# Side-chain swaps in a minibinder for a bacterial DUF6017 protein

How can a small helical binder cover a surface that mixes oily patches with charged and polar groups? This site on a bacterial DUF6017 domain-containing protein poses that problem: burying its tyrosine rings can pay, but stripping water from their charged neighbours has a cost.

Target sequence: MDATDAYREIIKENISYDVLRQRCDPERLDEIMGIMLDTVCSRKKEIRIAGEDMPAEAVKSRLLKLDDSHIEYVLECLDKNTTDVRNIRSYILTALYQAPTTISSYYSALVNHDMYGSGPPGR

Starting binder: MELFEKMLQQVLELLEEYNPKDKDLVRSVLNDFFNFMAEIEDEDGLSNEEFRKRFKKVLKKIEKKLKAQ

The predicted pose of the binder on its target:
């Protein structure tokens, strides 16, 4: 069993890749998959995020906890980004790394959260 | 590591303070932060002081967008 193949299957399950593939741009989704896989499979002790070296295990752990909501949110940010991003890999990795922290601010603007009415609980 | 987290916290505090109801506006604000961080990754040898100066400009841009509500 190849460790990369094992991680690919874990990530695909965590993010519901087959479902996302049907409703999102497949080229962008596969780009995100590639970045996540490269990062999770890295043999380095540290991984660089936004100009800072982070403990590799912390970055990997955070990426492995991402679900389909996080990926869809990142895809929406990327799709609507009007800035000419020279380092798209850094953009995507930073957005993925920060998705668990930033996603509630994004969806609190939606007003119709079926479970809580108008937004998530405070932090 | 701590600088990065402090900057994110400042952006989140602005979002909480202004509490925008426009999803496109919130996305634009988050994209300003993500774009800034991606830009910094391309910069070699940037001091913490230079980083803070440039981030302060990004925060002013974000606050201006939020005030335009």
């Amino acid at each position: 069993m190849d460790a990369t193949d094992a991680y690919r299957e874990i990530i695909k399950e965590n993010i519901s890749y087959d479902v996302l593939r049907q409703r999102c741009d497949p080229e962008r989704l596969d780009e995100i998959m590639g970045i996540m896989l490269d990062t999770v499979c890295s043999r380095k002790k540290e991984i660089r995020i936004a100009g800072e070296d982070m403990p590799a295990e912390a970055v990997k752990s955070r990426l492995l906890k991402l679900d389909d909501s996080h990926i869809e949110y990142v895809l929406e940010c990327l799709d609507k980004n009007t800035t000419d991003v020279r380092n798209i890999r850094s953009y995507i990795l930073t957005a993925l790394y920060q998705a668990p922290t930033t996603i509630s601010s994004y969806y609190s603007a939606l007003v119709n959260h079926d479970m809580y009415g108008s937004g998530p609980p405070g932090r | 590591m701590e600088l990065f987290e402090k900057m994110l916290q400042q952006v989140l505090e602005l979002l909480e303070e202004y509490n925008p109801k426009d999803k496109d506006l919130v996305r634009s604000v988050l994209n300003d932060f993500f774009n800034f961080m991606a830009e910094i990754e391309d910069e070699d040898g940037l001091s913490n002081e230079e980083f803070r100066k440039r981030f302060k400009k990004v925060l002013k841009k974000i606050e201006k967008k939020l005030k335009a509500q």

All structures and outcomes here are computed, not measured. Each design modifies the best design so far, and its swaps carry forward only where stated.

## E41P

Does E41P strengthen binding?

Result: No, predicted binding matches the start. In binder helix 2, proline gives up a salt bridge to target R48 and hydrogen bonds to the target backbone at A50 and G51. Binder D42 trades target N87 for a backbone hydrogen bond with R48, which may compensate.

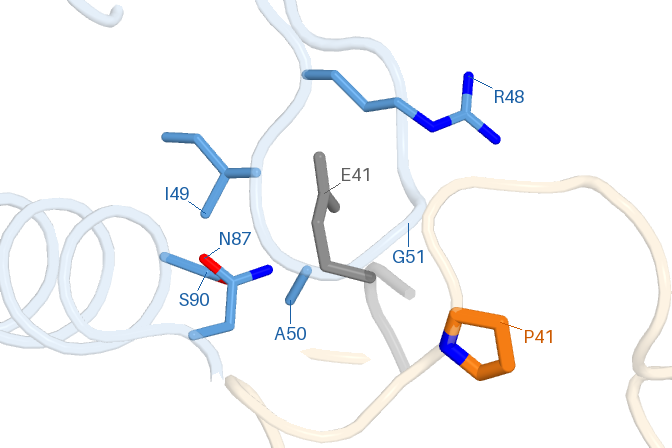
E41P near target R48 and G51, with the old side chain gray, the new one orange and target residues blue. Only one of the repeated predictions is pictured each time, with dashes for its possible hydrogen bonds; only those that persist from model to model count as bonds in the text.

## L12T/D42H

What does L12T/D42H do to affinity?

Result: It lowers predicted affinity. Beforehand, binder L12 in helix 1 grazes the target, and D42 hydrogen-bonds to target N87. The variant cannot be placed reliably, and either swap could be responsible.

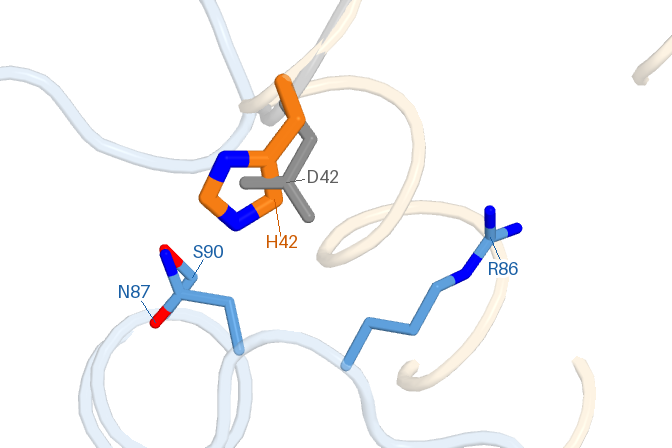
D42H beside target R86, N87 and S90.

## L30E

Which way, if any, does L30E move binding?

Result: Downward, by prediction. Binder L30, in helix 2, rests against target Y73 and T102. The new pose is uncertain, but burying a charge there is probably costly.

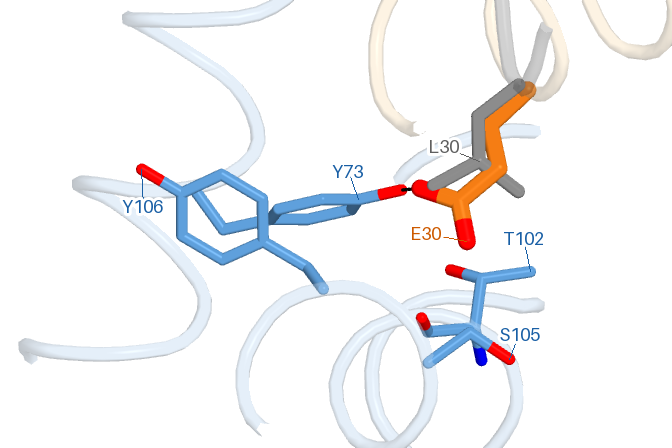
L30E with target Y73, T102 and Y106.

## L30Y/F34R

Is L30Y/F34R worth making for tighter binding?

Result: No, it is expected to bind worse. Binder L30 covers target Y73, while F34 covers target Y91 and A95. More polar replacements may suit these patches poorly, though no dependable pose shows how.

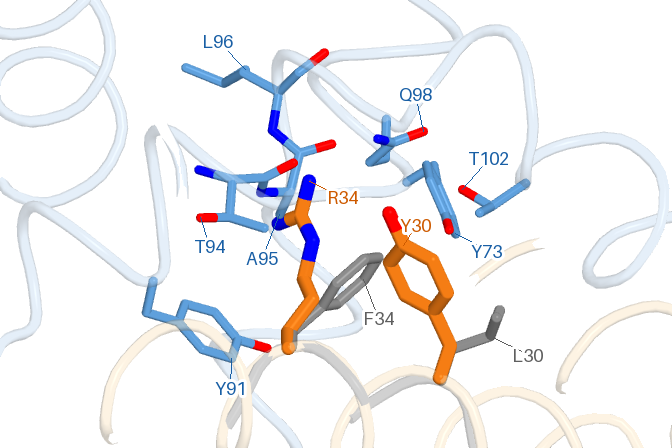
L30Y/F34R overlaid on the earlier pose, near target Y73, Y91 and A95.

## M37W

Is M37W a gain-of-affinity swap?

Result: No, it reduces modelled affinity. The binder's flexible methionine fits against target A50 and T94. A rigid indole may be too large there, although its placement is unresolved.

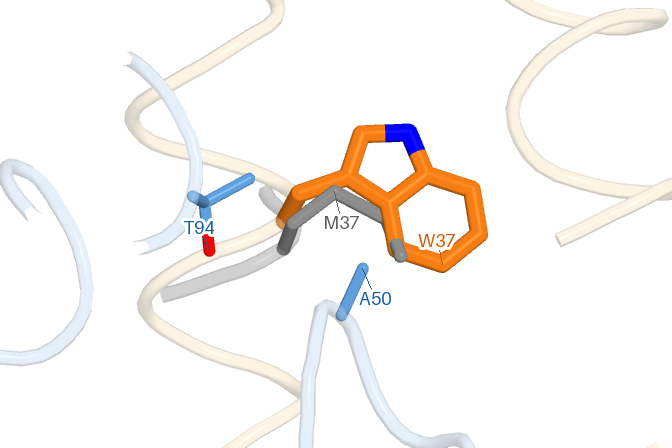
M37W beside target A50 and T94.

## N35D

With N35D, does the binder hold on any differently?

Result: Yes, its predicted hold weakens. Binder N35 hydrogen-bonds to target N81 and T83. Aspartate has a similar shape but adds charge and lacks the amide donor, a plausible cause that the uncertain pose cannot confirm.

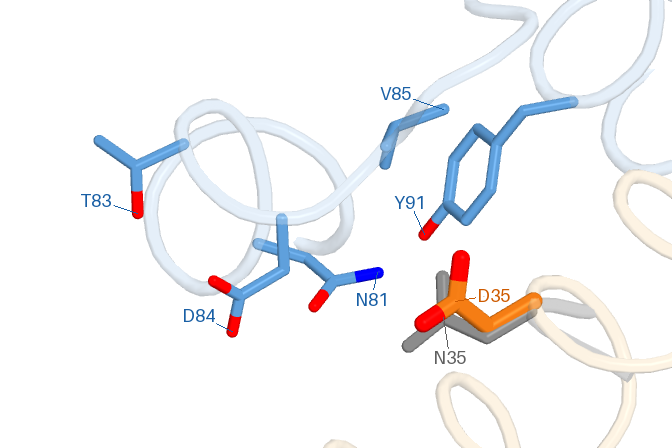
N35D with target N81, T83 and D84.

## F51K

Does F51K bring stronger binding than the best design so far?

Result: Yes, stronger binding is predicted, and F51K carries forward. In binder helix 3, phenylalanine makes no lasting target contact, while lysine just brushes target G51 and E52. Attraction to that glutamate may help, but such light contact explains little.

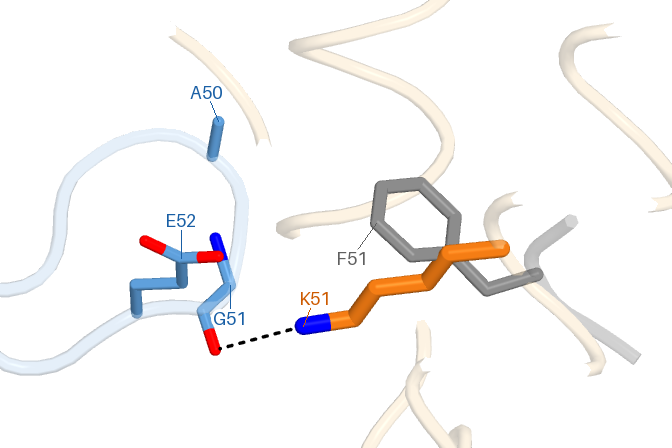
F51K near target A50, G51 and E52.

## E41V

How does E41V affect affinity?

Result: Computed affinity falls sharply, and no reliable pose emerges. Valine cannot form the salt bridge to target R48, but neither can the tolerated proline. Perhaps valine does not allow a similar compensating adjustment.

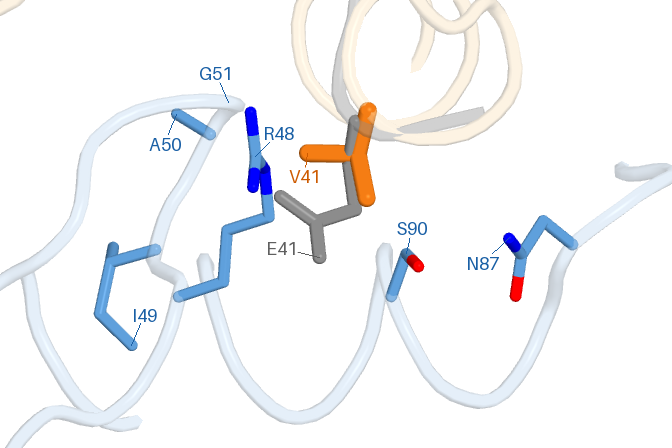
E41V with target R48, G51 and S90.

## L12V/E41K

In what direction, if any, does L12V/E41K shift binding?

Result: Steeply downward, in the prediction. Binder L12 only skims target T101 and S105, whereas E41 pairs with target R48. Lysine might repel that arginine, but the pose is unsettled and neither swap is tested alone.

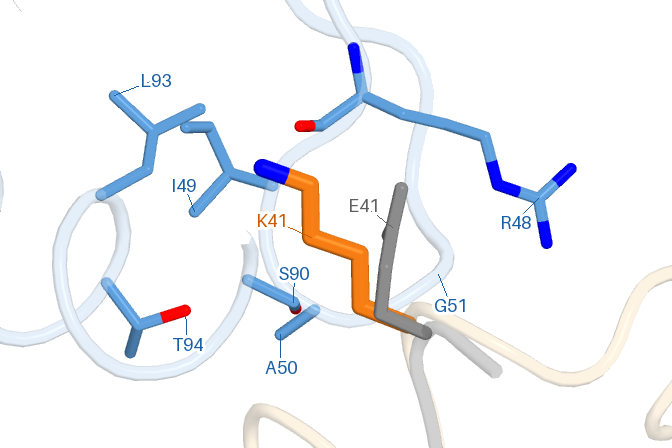
E41K overlaid on the earlier pose, near target R48 and S90.

## F4Y

Is F4Y worth synthesizing for a tighter complex?

Result: No, predicted binding is worse. In binder helix 1, the ring keeps target E52, M54 and Y97 but loses I49 and A50. The added hydroxyl may keep it out of that nonpolar corner.

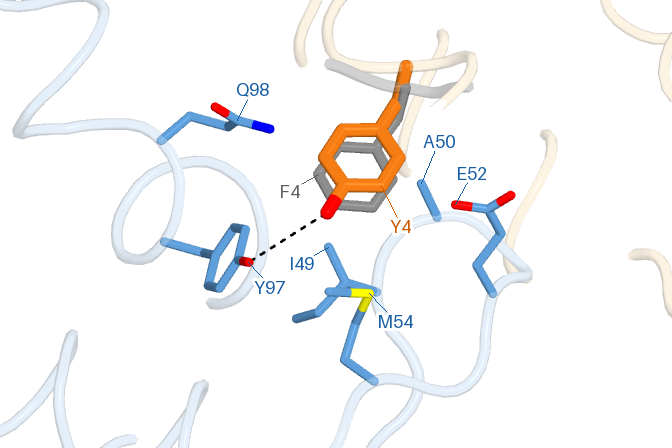
F4Y among target I49, A50, M54 and Y97.

## R27I

Does R27I count as an affinity gain?

Result: Yes, modelled affinity improves greatly, and R27I is kept. In binder helix 2, isoleucine retains contact with target E76, C77, K80 and Y106, though the hydrogen bond to Y106 goes. Binder D24 gains a salt bridge to target K80 while nearing the like-charged E76. A compact, uncharged side chain probably sits more comfortably beside K80.

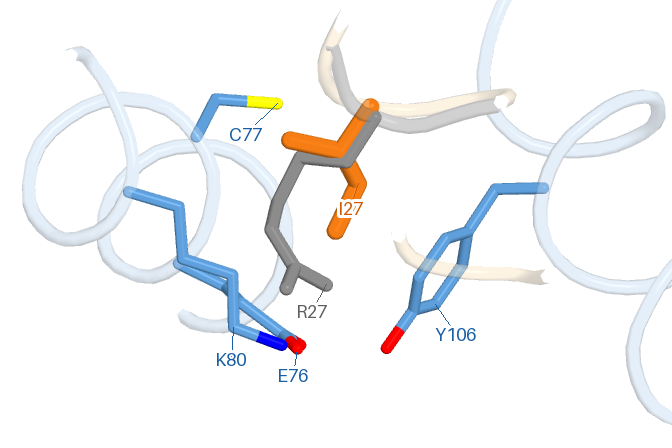
R27I with target E76, C77, K80 and Y106.

## K23W

Does K23W change the binder's grip?

Result: Yes, the predicted grip is far weaker. Binder K23 forms a salt bridge with target E76 and a hydrogen bond to Y106. Tryptophan loses both and lies against target E76, K80, Y106 and L110. Its bulk beside the charged pair may be the trouble.

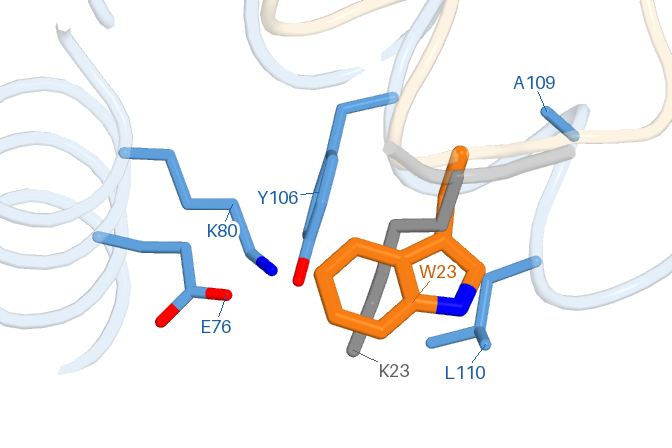
K23W near target E76, K80, Y106 and L110.

## E2A/K23P

Does E2A/K23P produce stronger binding?

Result: Yes, computed binding strengthens, and both swaps stay. Binder A2 removes a negative charge near target E52. P23, early in helix 2 where proline is usually tolerated, gives up lysine's polar bonds but escapes target K80 and nestles against Y106, A109, L110 and H113. Relief of either repulsion, or the new packing, could explain the gain.

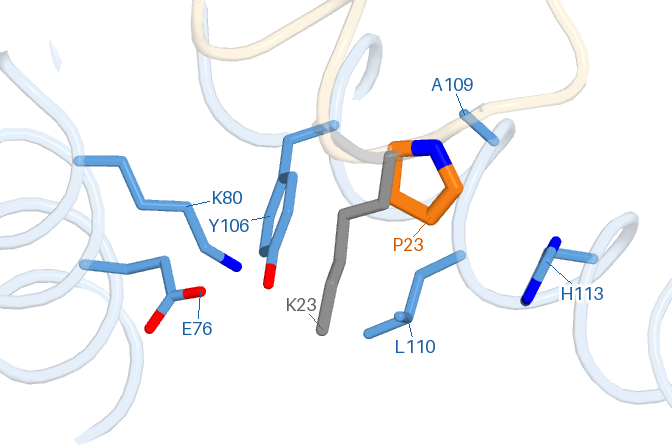
K23P with target Y106, A109, L110 and H113.

## A38L/E41Y

What happens to affinity with A38L/E41Y?

Result: It is predicted to drop greatly. Binder L38 additionally reaches target A50, and Y41 exchanges the salt bridge to target R48 for a hydrogen bond to E52. Binder F4 loses its contact with target A50 and its backbone hydrogen bond to E52, suggesting that the larger pair crowds it.

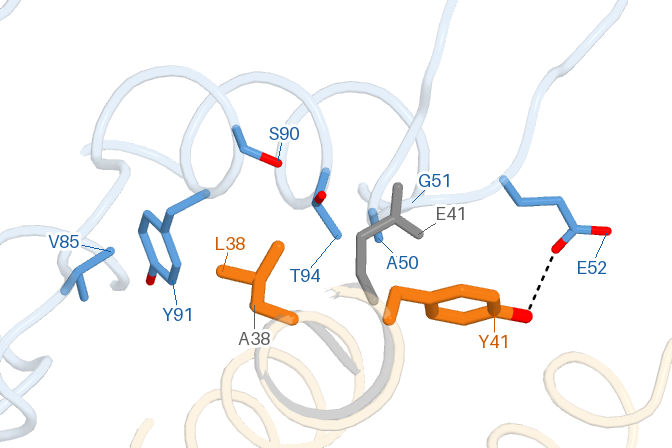
A38L/E41Y near target A50, E52 and S90, with the old binder overlaid on the new pose.

## K21N

Where, if anywhere, does K21N move binding?

Result: Predicted binding stays about level, so lysine remains. Either side chain in this binder loop leans on target N112, suggesting that the charge matters little.

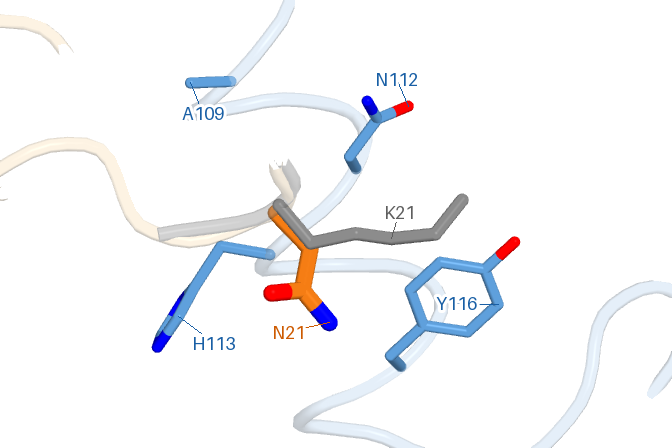
K21N beside target N112, H113 and Y116.

## N19Y/F33Y

Is N19Y/F33Y worth making if tighter binding is the goal?

Result: Likely so; predicted binding improves, and both swaps carry forward. Binder Y19 turns a faint loop contact with target N112 into a hydrogen bond. In helix 2, Y33 hydrogen-bonds to target Q98, where phenylalanine has no stable contact. Either new bond could supply the benefit.

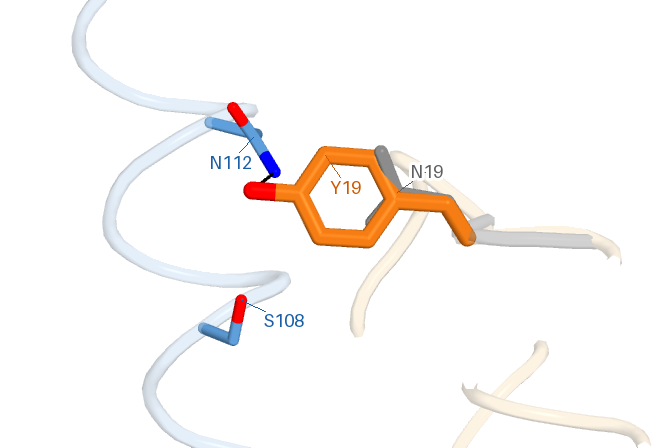
N19Y with target S108 and N112.

## L3K/F34V

Is L3K/F34V an affinity-raising pair?

Result: No, it greatly reduces predicted affinity. Binder position 3 keeps its backbone hydrogen bond to target E52, and V34 still touches target Y91, T94 and A95. The contacts leave the drop unexplained; valine may underfill the space, but its effect is not isolated.

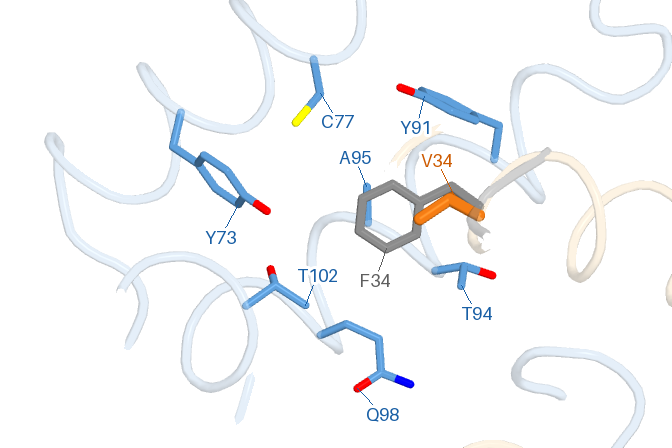
F34V among target Y91, T94 and A95.

## I27K/D42G

With I27K/D42G, does the binder's hold change?

Result: Yes, the modelled hold loosens. Binder K27 gains a salt bridge to target E76 but loses Y73 and sits near the positive K80. Binder G42 loses the hydrogen bond to target N87. Either change could outweigh the new bridge.

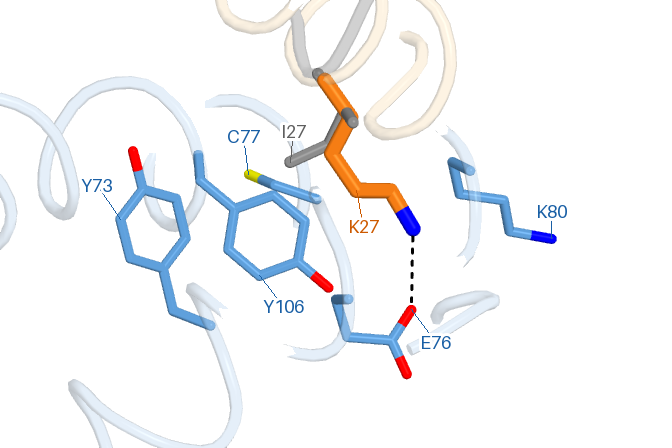
I27K near target Y73, E76 and K80.

## E5M/I27Y

Does E5M/I27Y bind more strongly than the best design so far?

Result: No, predicted binding is much weaker. Binder position 5 stays marginal, and Y27 keeps isoleucine's partners. However, binder V26 and N31 lose packing against target Y106 and C77, respectively. The larger ring may displace its neighbours, though E5M could contribute.

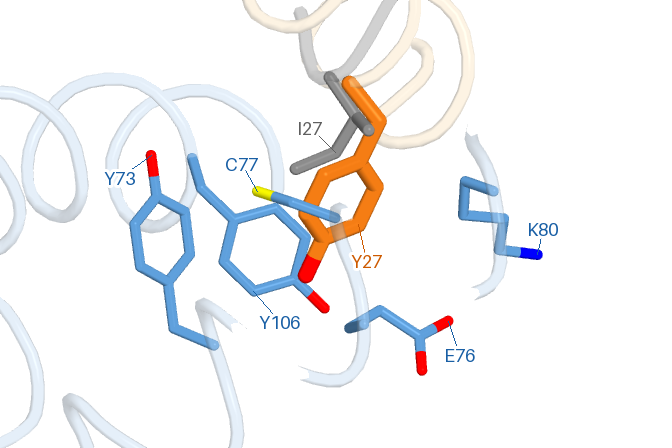
I27Y with target Y73, C77 and Y106.

## What does this target want from a binder?

The best design overall carries E2A/N19Y/K23P/R27I/F33Y/F51K. Its interface is confidently modelled, and its predicted binding is far better than the start's.

Final binder: MALFEKMLQQVLELLEEYYPKDPDLVISVLNDYFNFMAEIEDEDGLSNEEKRKRFKKVLKKIEKKLKAQ

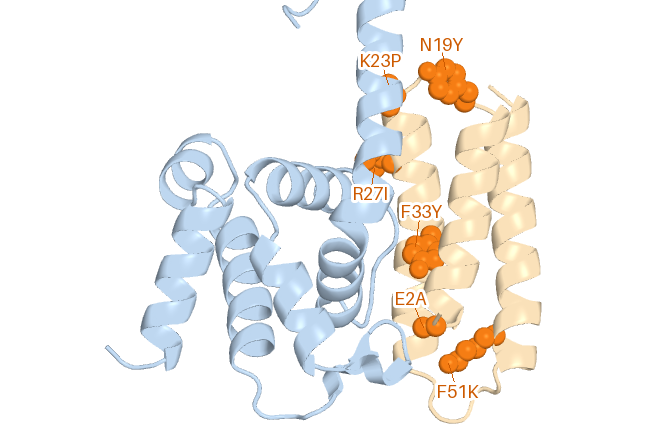
The final complex, with the target pale blue, the binder pale orange and side chains changed from the start as orange spheres.

The predictions favor closely fitted nonpolar side chains along binder helix 2: I27 and L30 against target Y73, F34 against Y91, and M37 against A50 and T94. Binder F4 adds a plain aromatic ring from helix 1. The clearest single gain comes from isoleucine at position 27.

Around this core, they favor a neutral amide at binder position 35 and lysine at 51. Glutamate at 41 suits target R48, with proline the only tolerated replacement tried. Support for binder A2, P23, a small A38 and the hydrogen-bonding Y19, Y33 and D42 comes only from paired swaps.

They disfavor negative charge at binder positions 30 and 35, tryptophan at 23 or 37, tyrosine at 4 and valine at 41. Positive charge or a large ring at 27 also looks best avoided, even where it offers an extra polar bond.